Nanobody variants against a tail assembly chaperone

The target is the tail assembly chaperone of Adonisia turfae, possibly a single domain of it: MLLKYNPRKVQPAAQGVRYLDGVPIRPGINYDLSEGQIETIKAHPSLSRYEEWGAIEWVKGGGEVEAKPEAKSEADKLARLGALDDLTVDEAEKIVDVEHDVDLLQAWANRDKRVTLRNAINQRISEVQEGRA

The starting nanobody, numbered sequentially along the chain: QVQLQESGGGLVQAGGSLRLSCTASGRTSGLNLIGWFRQAPGKEREFVATVNWSRGITDYADSVKGRFTISRDNAKNTVYLQMNSLKPEDTAVYYCAATQRLRPGSLLFRHYWGQGTQVTVSS

The two are predicted to dock like this:
């Protein structure tokens, strides 16, 4: 189940990201929430009010609800592009080792000047393209 | 809980220059990328430039490379976009955007958008 948030339906109407017990919810479908974060939101005392307003809805994973692709894509692109920037090489390699999006891996390799990380990313690209991942 | 405030927009003649500012306030620890998107009337919002807050890594859209420069002043929590050799096609609402890592090593990011500042380039 995915959380869909519409801040325009909050009373009084809101904009942008909202925090419930430190869990951020963004306008549109929230693909990045962990199961623990979902449970935190479900336990939040204000949840029923948001649901009554229609500001929070629960949709099936892989459901038919479409966010505006370019707006969602641009926010997701910004976050994904910089995902390795503030990590150590060791931390970044763990993320690289489970990534399957070759275009994203290439963007990371082009962006990051740390030679050891670039080599790991290029190796990962080869693994994904050869079907070994 | 980060608020982004843009400033510096306005009207400028083609070939001119303009500098946009974006100031981040609130709980700014963990800021990752800060940058600019723009949206012209009837067009999709498009990426312009970003800078990494801690390491200073920059990235530019091809359409602005060589003309626009992004920079940061971490002491002021401010990012600047220096726009030189402006063209009428640069006319748009320019939005500041930022990402913030929720905790070390996480792939969870908060996203923030400013209200936008109008840039109009006349021929």
């Amino acid at each position: 189940m995915l959380l869909k948030y519409n801040p325009r339906k909050v009373q009084p109407a809101a904009q942008g990201v909202r925090y419930l017990d430190g869990v951020p919810i963004r306008p549109g479908i929230n693909y990045d929430l962990s199961e623990g974060q979902i449970e935190t939101i479900k336990a939040h005392p204000s949840l029923s009010r948001y649901e009554e307003w229609g500001a929070i809805e629960w949709v099936k994973g892989g459901g038919e609800v479409e966010a505006k692709p370019e707006a969602k894509s641009e926010a997701d692109k910004l976050a994904r592009l910089g995902a390795l920037d503030d990590l150590t090489v060791d931390e970044a390699e763990k993320i690289v080792d489970v990534e399957h999006d070759v275009d994203l891996l290439q963007a990371w390799a082009n962006r990051d000047k740390r030679v050891t990380l670039r080599n790991a990313i290029n190796q990962r690209i080869s693994e994904v393209q050869e079907g070994r991942a | 809980q980060v608020q982004l405030q843009e400033s510096g927009g306005g009207l400028v003649q083609a070939g001119g220059s303009l500098r946009l500012s974006c100031t981040a306030s609130g709980r700014t620890s963990g800021l990752n990328l800060i940058g600019w998107f723009r949206q012209a009337p009837g067009k999709e919002r498009e990426f312009v430039a970003t800078v990494n807050w801690s390491r200073g890594i920059t990235d530019y859209a091809d359409s602005v490379k060589g003309r626009f420069t992004i920079s940061r002043d971490n002491a002021k929590n401010t990012v600047y976009l220096q726009m030189n050799s402006l063209k009428p096609e640069d006319t748009a609402v320019y939005y500041c955007a930022a990402t913030q890592r929720l905790r070390p090593g996480s792939l969870l990011f908060r996203h923030y958008w400013g209200q936008g500042t109008q840039v109009t380039v006349s021929s």

Every structure and effect described here is computed, and none comes from a binding measurement.

1. What happens to binding if we go with R55N in the nanobody's CDR2 and R101V in its CDR3? It is predicted to get weaker. Two positive charges disappear, but neither design can be placed reliably on the target, so contacts offer no explanation. The starting design remains the current lead.

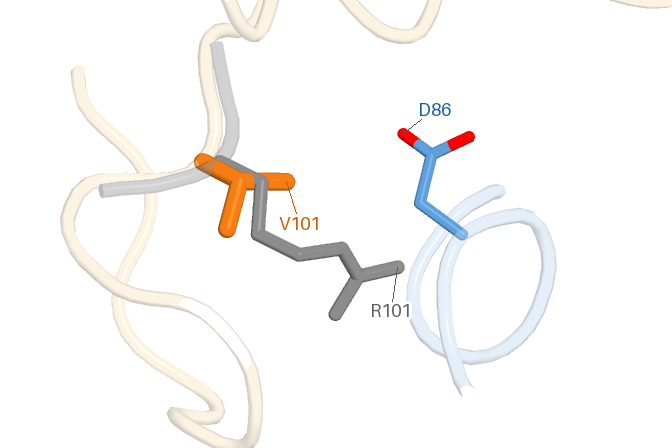
R101V near target D86, with the old binder overlaid on the new pose; in close-ups, old side chains are gray, new ones orange and target residues blue. These views use one predicted model apiece and draw its polar contacts as dashes; only those that persist from model to model count as bonds in the text.

2. Would the L102V and R110G variant hurt the binder's grip on the target? No, predicted binding holds about steady. Both CDR3 side chains shrink and the binding position stays uncertain, so neither replacement is kept.

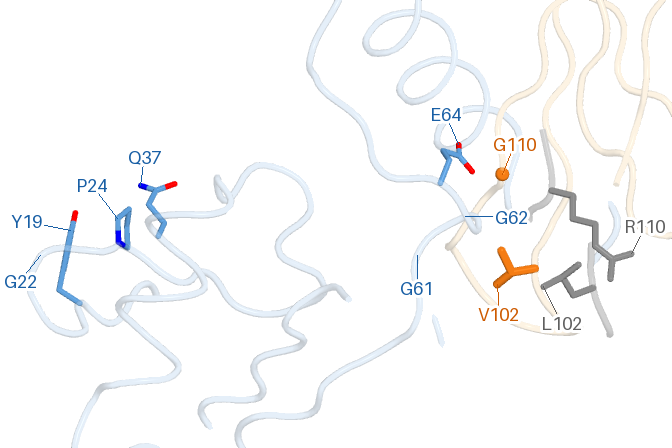
L102V and R110G, with target residues including Y19, G22 and P24.

3. How would R55S and I57Q change the binder's engagement with the target? They leave modelled engagement roughly unchanged. CDR2 trades a charged and a hydrophobic side chain for neutral polar ones, still without a dependable placement. The current lead stays.

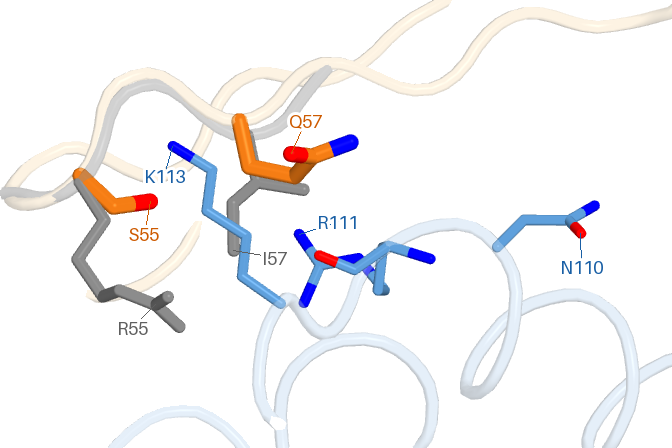
R55S and I57Q near target N110, R111 and K113, with the old binder overlaid on the new pose.

4. What happens to binding with L102R and F109L? It weakens in the prediction. CDR3 gains a charge and loses an aromatic ring, but the complex is too uncertain to show why that matters. Both replacements are dropped.

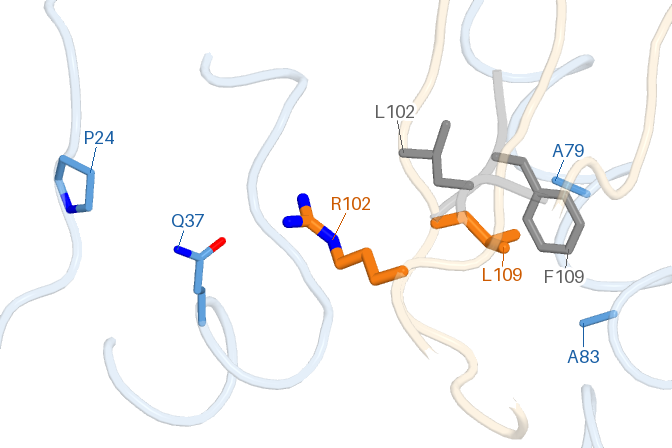
L102R and F109L, with target P24, Q37, A79 and A83.

5. Would the L108D and R110Q variant hurt the grip? No, it is predicted to improve it greatly, and a well-defined complex appears. In CDR3, D108 rests against target L20 and H44, and hydrogen bonds to H44 and the backbone of D21, despite lying near D21's negative charge. Binder Q110 hydrogen bonds to target R18 and the backbone of Q15 and V17. Leucine's side chain cannot form such bonds, and an arginine at 110 might be repelled by target R18, so either replacement could be helping. This variant becomes the current lead.

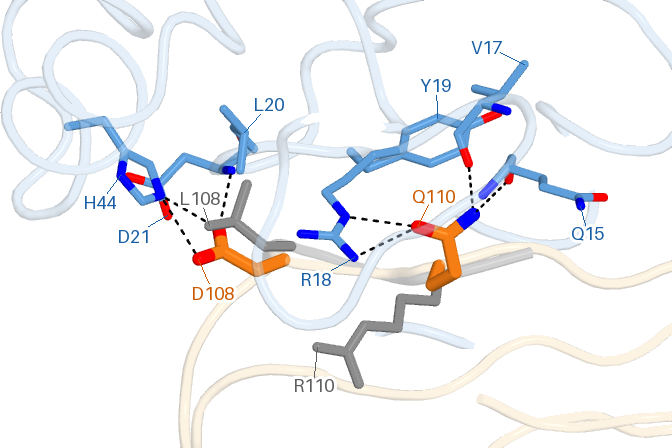
L108D and R110Q beside target Q15, V17, R18, L20, D21 and H44, with the old binder overlaid on the new pose.

6. How would R103T and G105I, both in CDR3, change engagement? They weaken it in the model. Binder R103 forms a salt bridge with target D21, whereas threonine makes no lasting contact. Binder G105 only grazes target L87 and E91, while isoleucine presses against E91, K94 and I95. The nanobody shifts, and its L107 loses contact with target D21, including a backbone hydrogen bond. The added bulk may push the loop out of place. Neither replacement is kept.

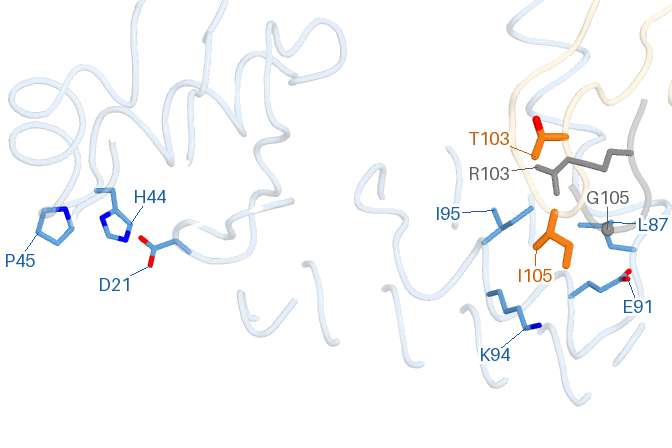
R103T and G105I, with target residues including D21, E91, K94 and I95.

7. What happens to binding if we go with T99Y and L107H in CDR3? The prediction improves greatly. Binder T99 only brushes target A79, but tyrosine reaches Y19, A75, L78 and A79 and hydrogen bonds to the A75 backbone. Binder H107 keeps leucine's backbone bonds to target D21 and G22 and its contacts with D21 and I95, and adds packing against target G22, A83 and W108. Both rings probably cover the surface more fully. The salt bridge from binder R103 to target D21 disappears, so it seems dispensable here. This is now the current lead.

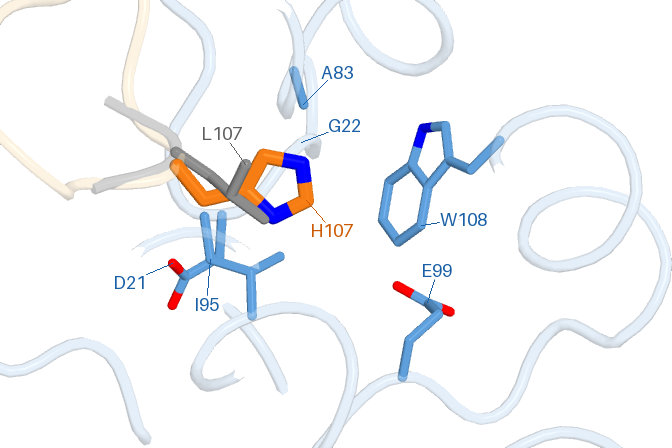
L107H among target residues including D21, G22, A83, I95 and W108.

8. Would the I57V and D108S variant hurt the grip? Yes, predicted binding falls sharply, and the nanobody no longer has a reliable placement. In the current lead, I57 of CDR2 leans on target R111, while D108 bonds to target H44 and D21. Valine and serine may be too short to preserve those contacts, though their effects cannot be separated. The current lead stays.

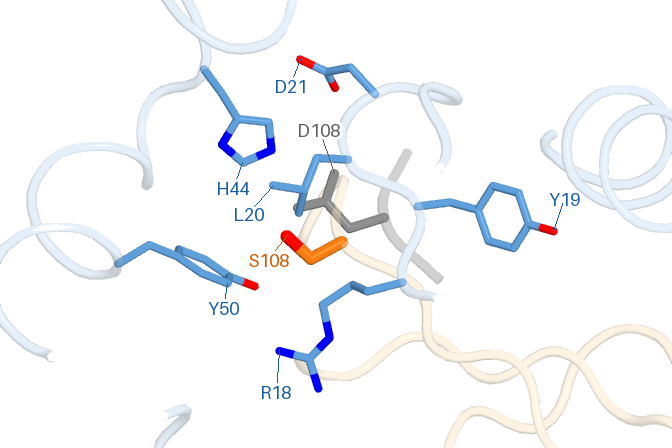
D108S near target L20, D21 and H44, with the variant overlaid on the earlier design's pose.

9. How would N52D and R55K in CDR2 change engagement? They weaken it greatly in the prediction. Binder N52 hydrogen bonds to target D85, but aspartate loses that contact, plausibly through repulsion between the two acids. Binder R55 bonds to the target's D85 backbone and lies against D85 and R114; lysine retains only the unfavorable closeness to positive R114. The nanobody shifts, and its CDR1 loses contacts with target L78 and G82. The variant is set aside.

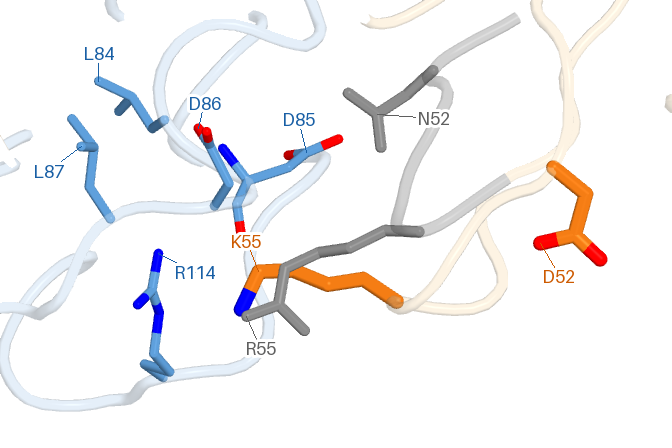
N52D and R55K, with target residues including D85, D86 and R114.

10. What happens to binding with S54M in CDR2 and L102Y in CDR3? It is predicted to get much weaker, with no trustworthy complex remaining. Binder S54 sits at the edge of target D85 and D86, and binder L102 lies against target R18. Either larger side chain might crowd its surroundings, but no contacts confirm this. Both are dropped.

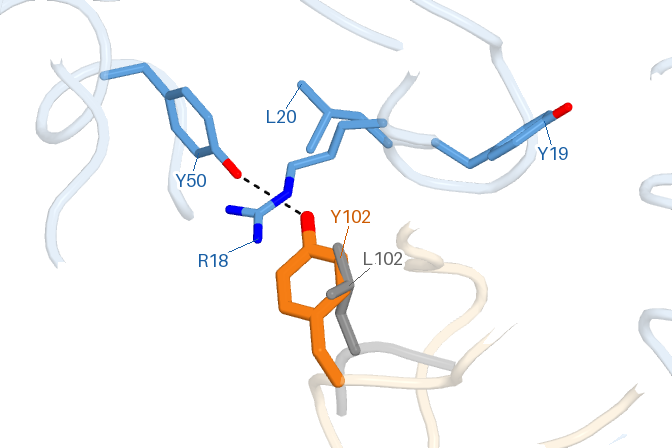
L102Y near target R18, Y19, L20 and Y50.

11. Would the S54N and D108P variant hurt the grip? Yes, the modelled grip weakens greatly, and the placement becomes uncertain. Asparagine enlarges a CDR2 residue that makes only glancing contact. Proline removes the carboxylate that binder D108 presents to target H44 and restricts the CDR3 backbone, making it the likelier cause, though it is not tested alone. The current lead stays.

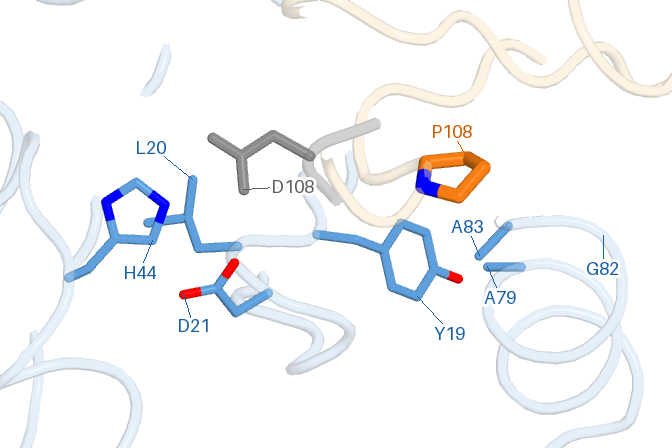
D108P near target L20, D21 and H44, with the variant overlaid on the earlier design's pose.

12. How would H107L and D108P change engagement? Predicted engagement drops steeply. The nanobody shifts: its L107 keeps only target I95 among histidine's partners, and its P108 meets target Y31 instead of L20, D21 and H44. Binder F109 also loses its backbone bond to target Y19. Leucine at 107 supports backbone pairing in an earlier lead, which suggests that the change at 108 disrupts the loop. Neither replacement is kept.

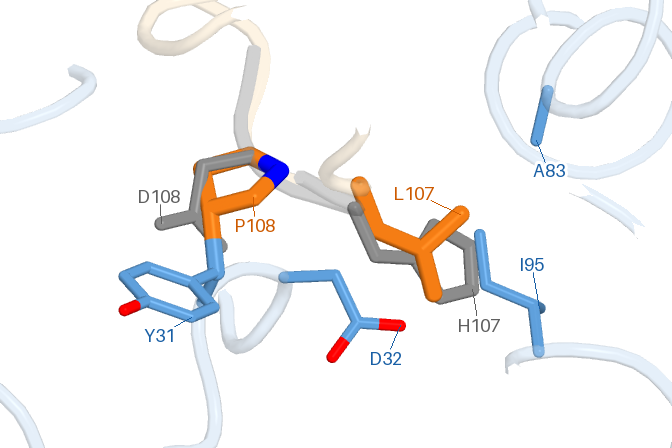
H107L and D108P near target Y31, D32, A83 and I95, with the old binder overlaid on the new pose.

13. What happens to binding if we go with H107G and D108L? It becomes far weaker in the model. Binder G107 merely skims target K94, I95 and V98, and binder L108 ends up against target E66. Both lose their hydrogen bonds around target D21, and as the nanobody moves, its L33, F47 and I57 lose contacts too. This stretch of CDR3 appears to position the whole binder. The current lead is unchanged.

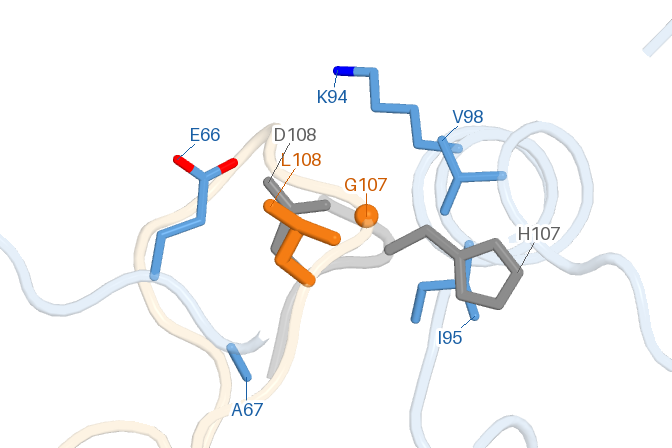
H107G and D108L near target E66, K94, I95 and V98, with the old binder overlaid on the new pose.

14. Would the variant with L33W in CDR1 and I57Y in CDR2 hurt the grip? Yes, a large loss is predicted. Binder W33 keeps leucine's contact with target G82 but trades L78 for A79, while binder Y57 keeps target R111 and adds D85. Elsewhere, binder F47 loses its backbone bond to target E74, and binder D59 loses its salt bridge to target R111. The large rings may prevent close seating on this face. Both are dropped.

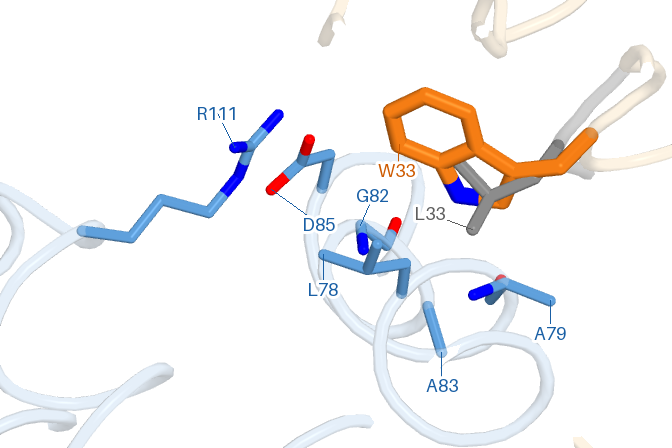
L33W beside target residues including L78, A79 and G82.

15. How would L33I in CDR1 and T50W in CDR2 change engagement? They are predicted to weaken it greatly. Binder I33 loses leucine's contacts with target L78 and G82. Binder T50 only grazes target L78, whereas tryptophan reaches L81 and R111. The nanobody shifts, separating its framework residues F37 and F47 from target E74. Isoleucine's different branching or tryptophan's bulk could spoil the fit. The current lead stays.

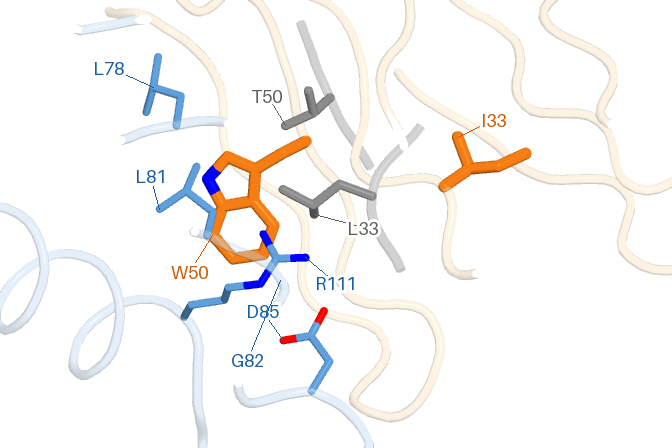
L33I and T50W beside target L78, L81, G82, D85 and R111.

16. What happens to binding with Y99W and H111L in CDR3? It improves in the prediction. Binder W99 preserves tyrosine's packing against target A75, L78 and A79 and its bond to the A75 backbone. Binder L111 preserves histidine's backbone pairing and packing with target V17. Both lose contact with target Y19, and binder H107 loses target A83, so the contacts do not explain the gain. A better hydrophobic fit is one possibility. Both replacements are kept.

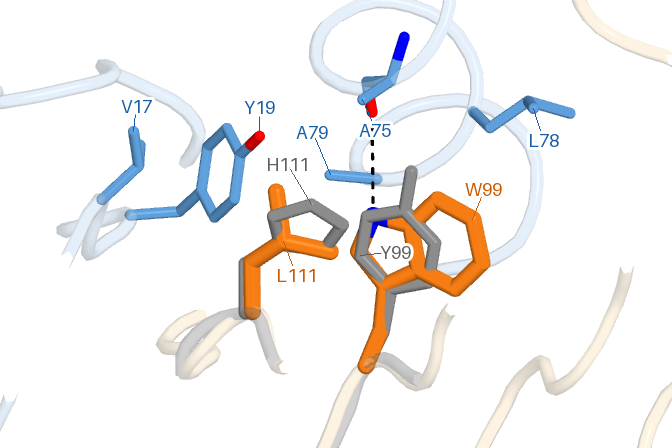
Y99W and H111L beside target V17, Y19, A75, L78 and A79.

The best design overall is variant 16, which carries T99W, L107H, L108D, R110Q and H111L and is predicted to bind far better than the starting nanobody: QVQLQESGGGLVQAGGSLRLSCTASGRTSGLNLIGWFRQAPGKEREFVATVNWSRGITDYADSVKGRFTISRDNAKNTVYLQMNSLKPEDTAVYYCAAWQRLRPGSHDFQLYWGQGTQVTVSS

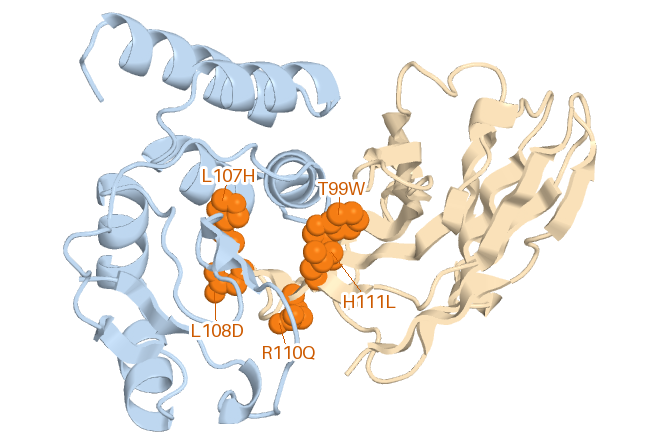
The whole final complex, with the target pale blue, the binder pale orange and side chains that differ from the start as orange spheres.

The predictions favor a CDR3 whose residues 107, 109 and 111 pair through their backbones with the target's V17 to G22 stretch. They favor histidine at binder 107, aspartate at 108 facing target H44, and neutral polar glutamine at 110 beside target R18. The target surface around A75, L78 and A79 suits a large aromatic at binder 99, with binder L33, F37 and F47 also covering L78. At the charged end of the site, the modelled interface joins binder N52 to target D85, binder R55 to target D85 and D112, binder D59 to target R111, and binder R101 to target D86.

The predictions argue against giving up aspartate at binder 108, putting an acid at 52 beside target D85, or adding bulk at 33, 50, 54, 57, 102 or 105. Because every variant changes two residues together, these preferences are inferences from pairs.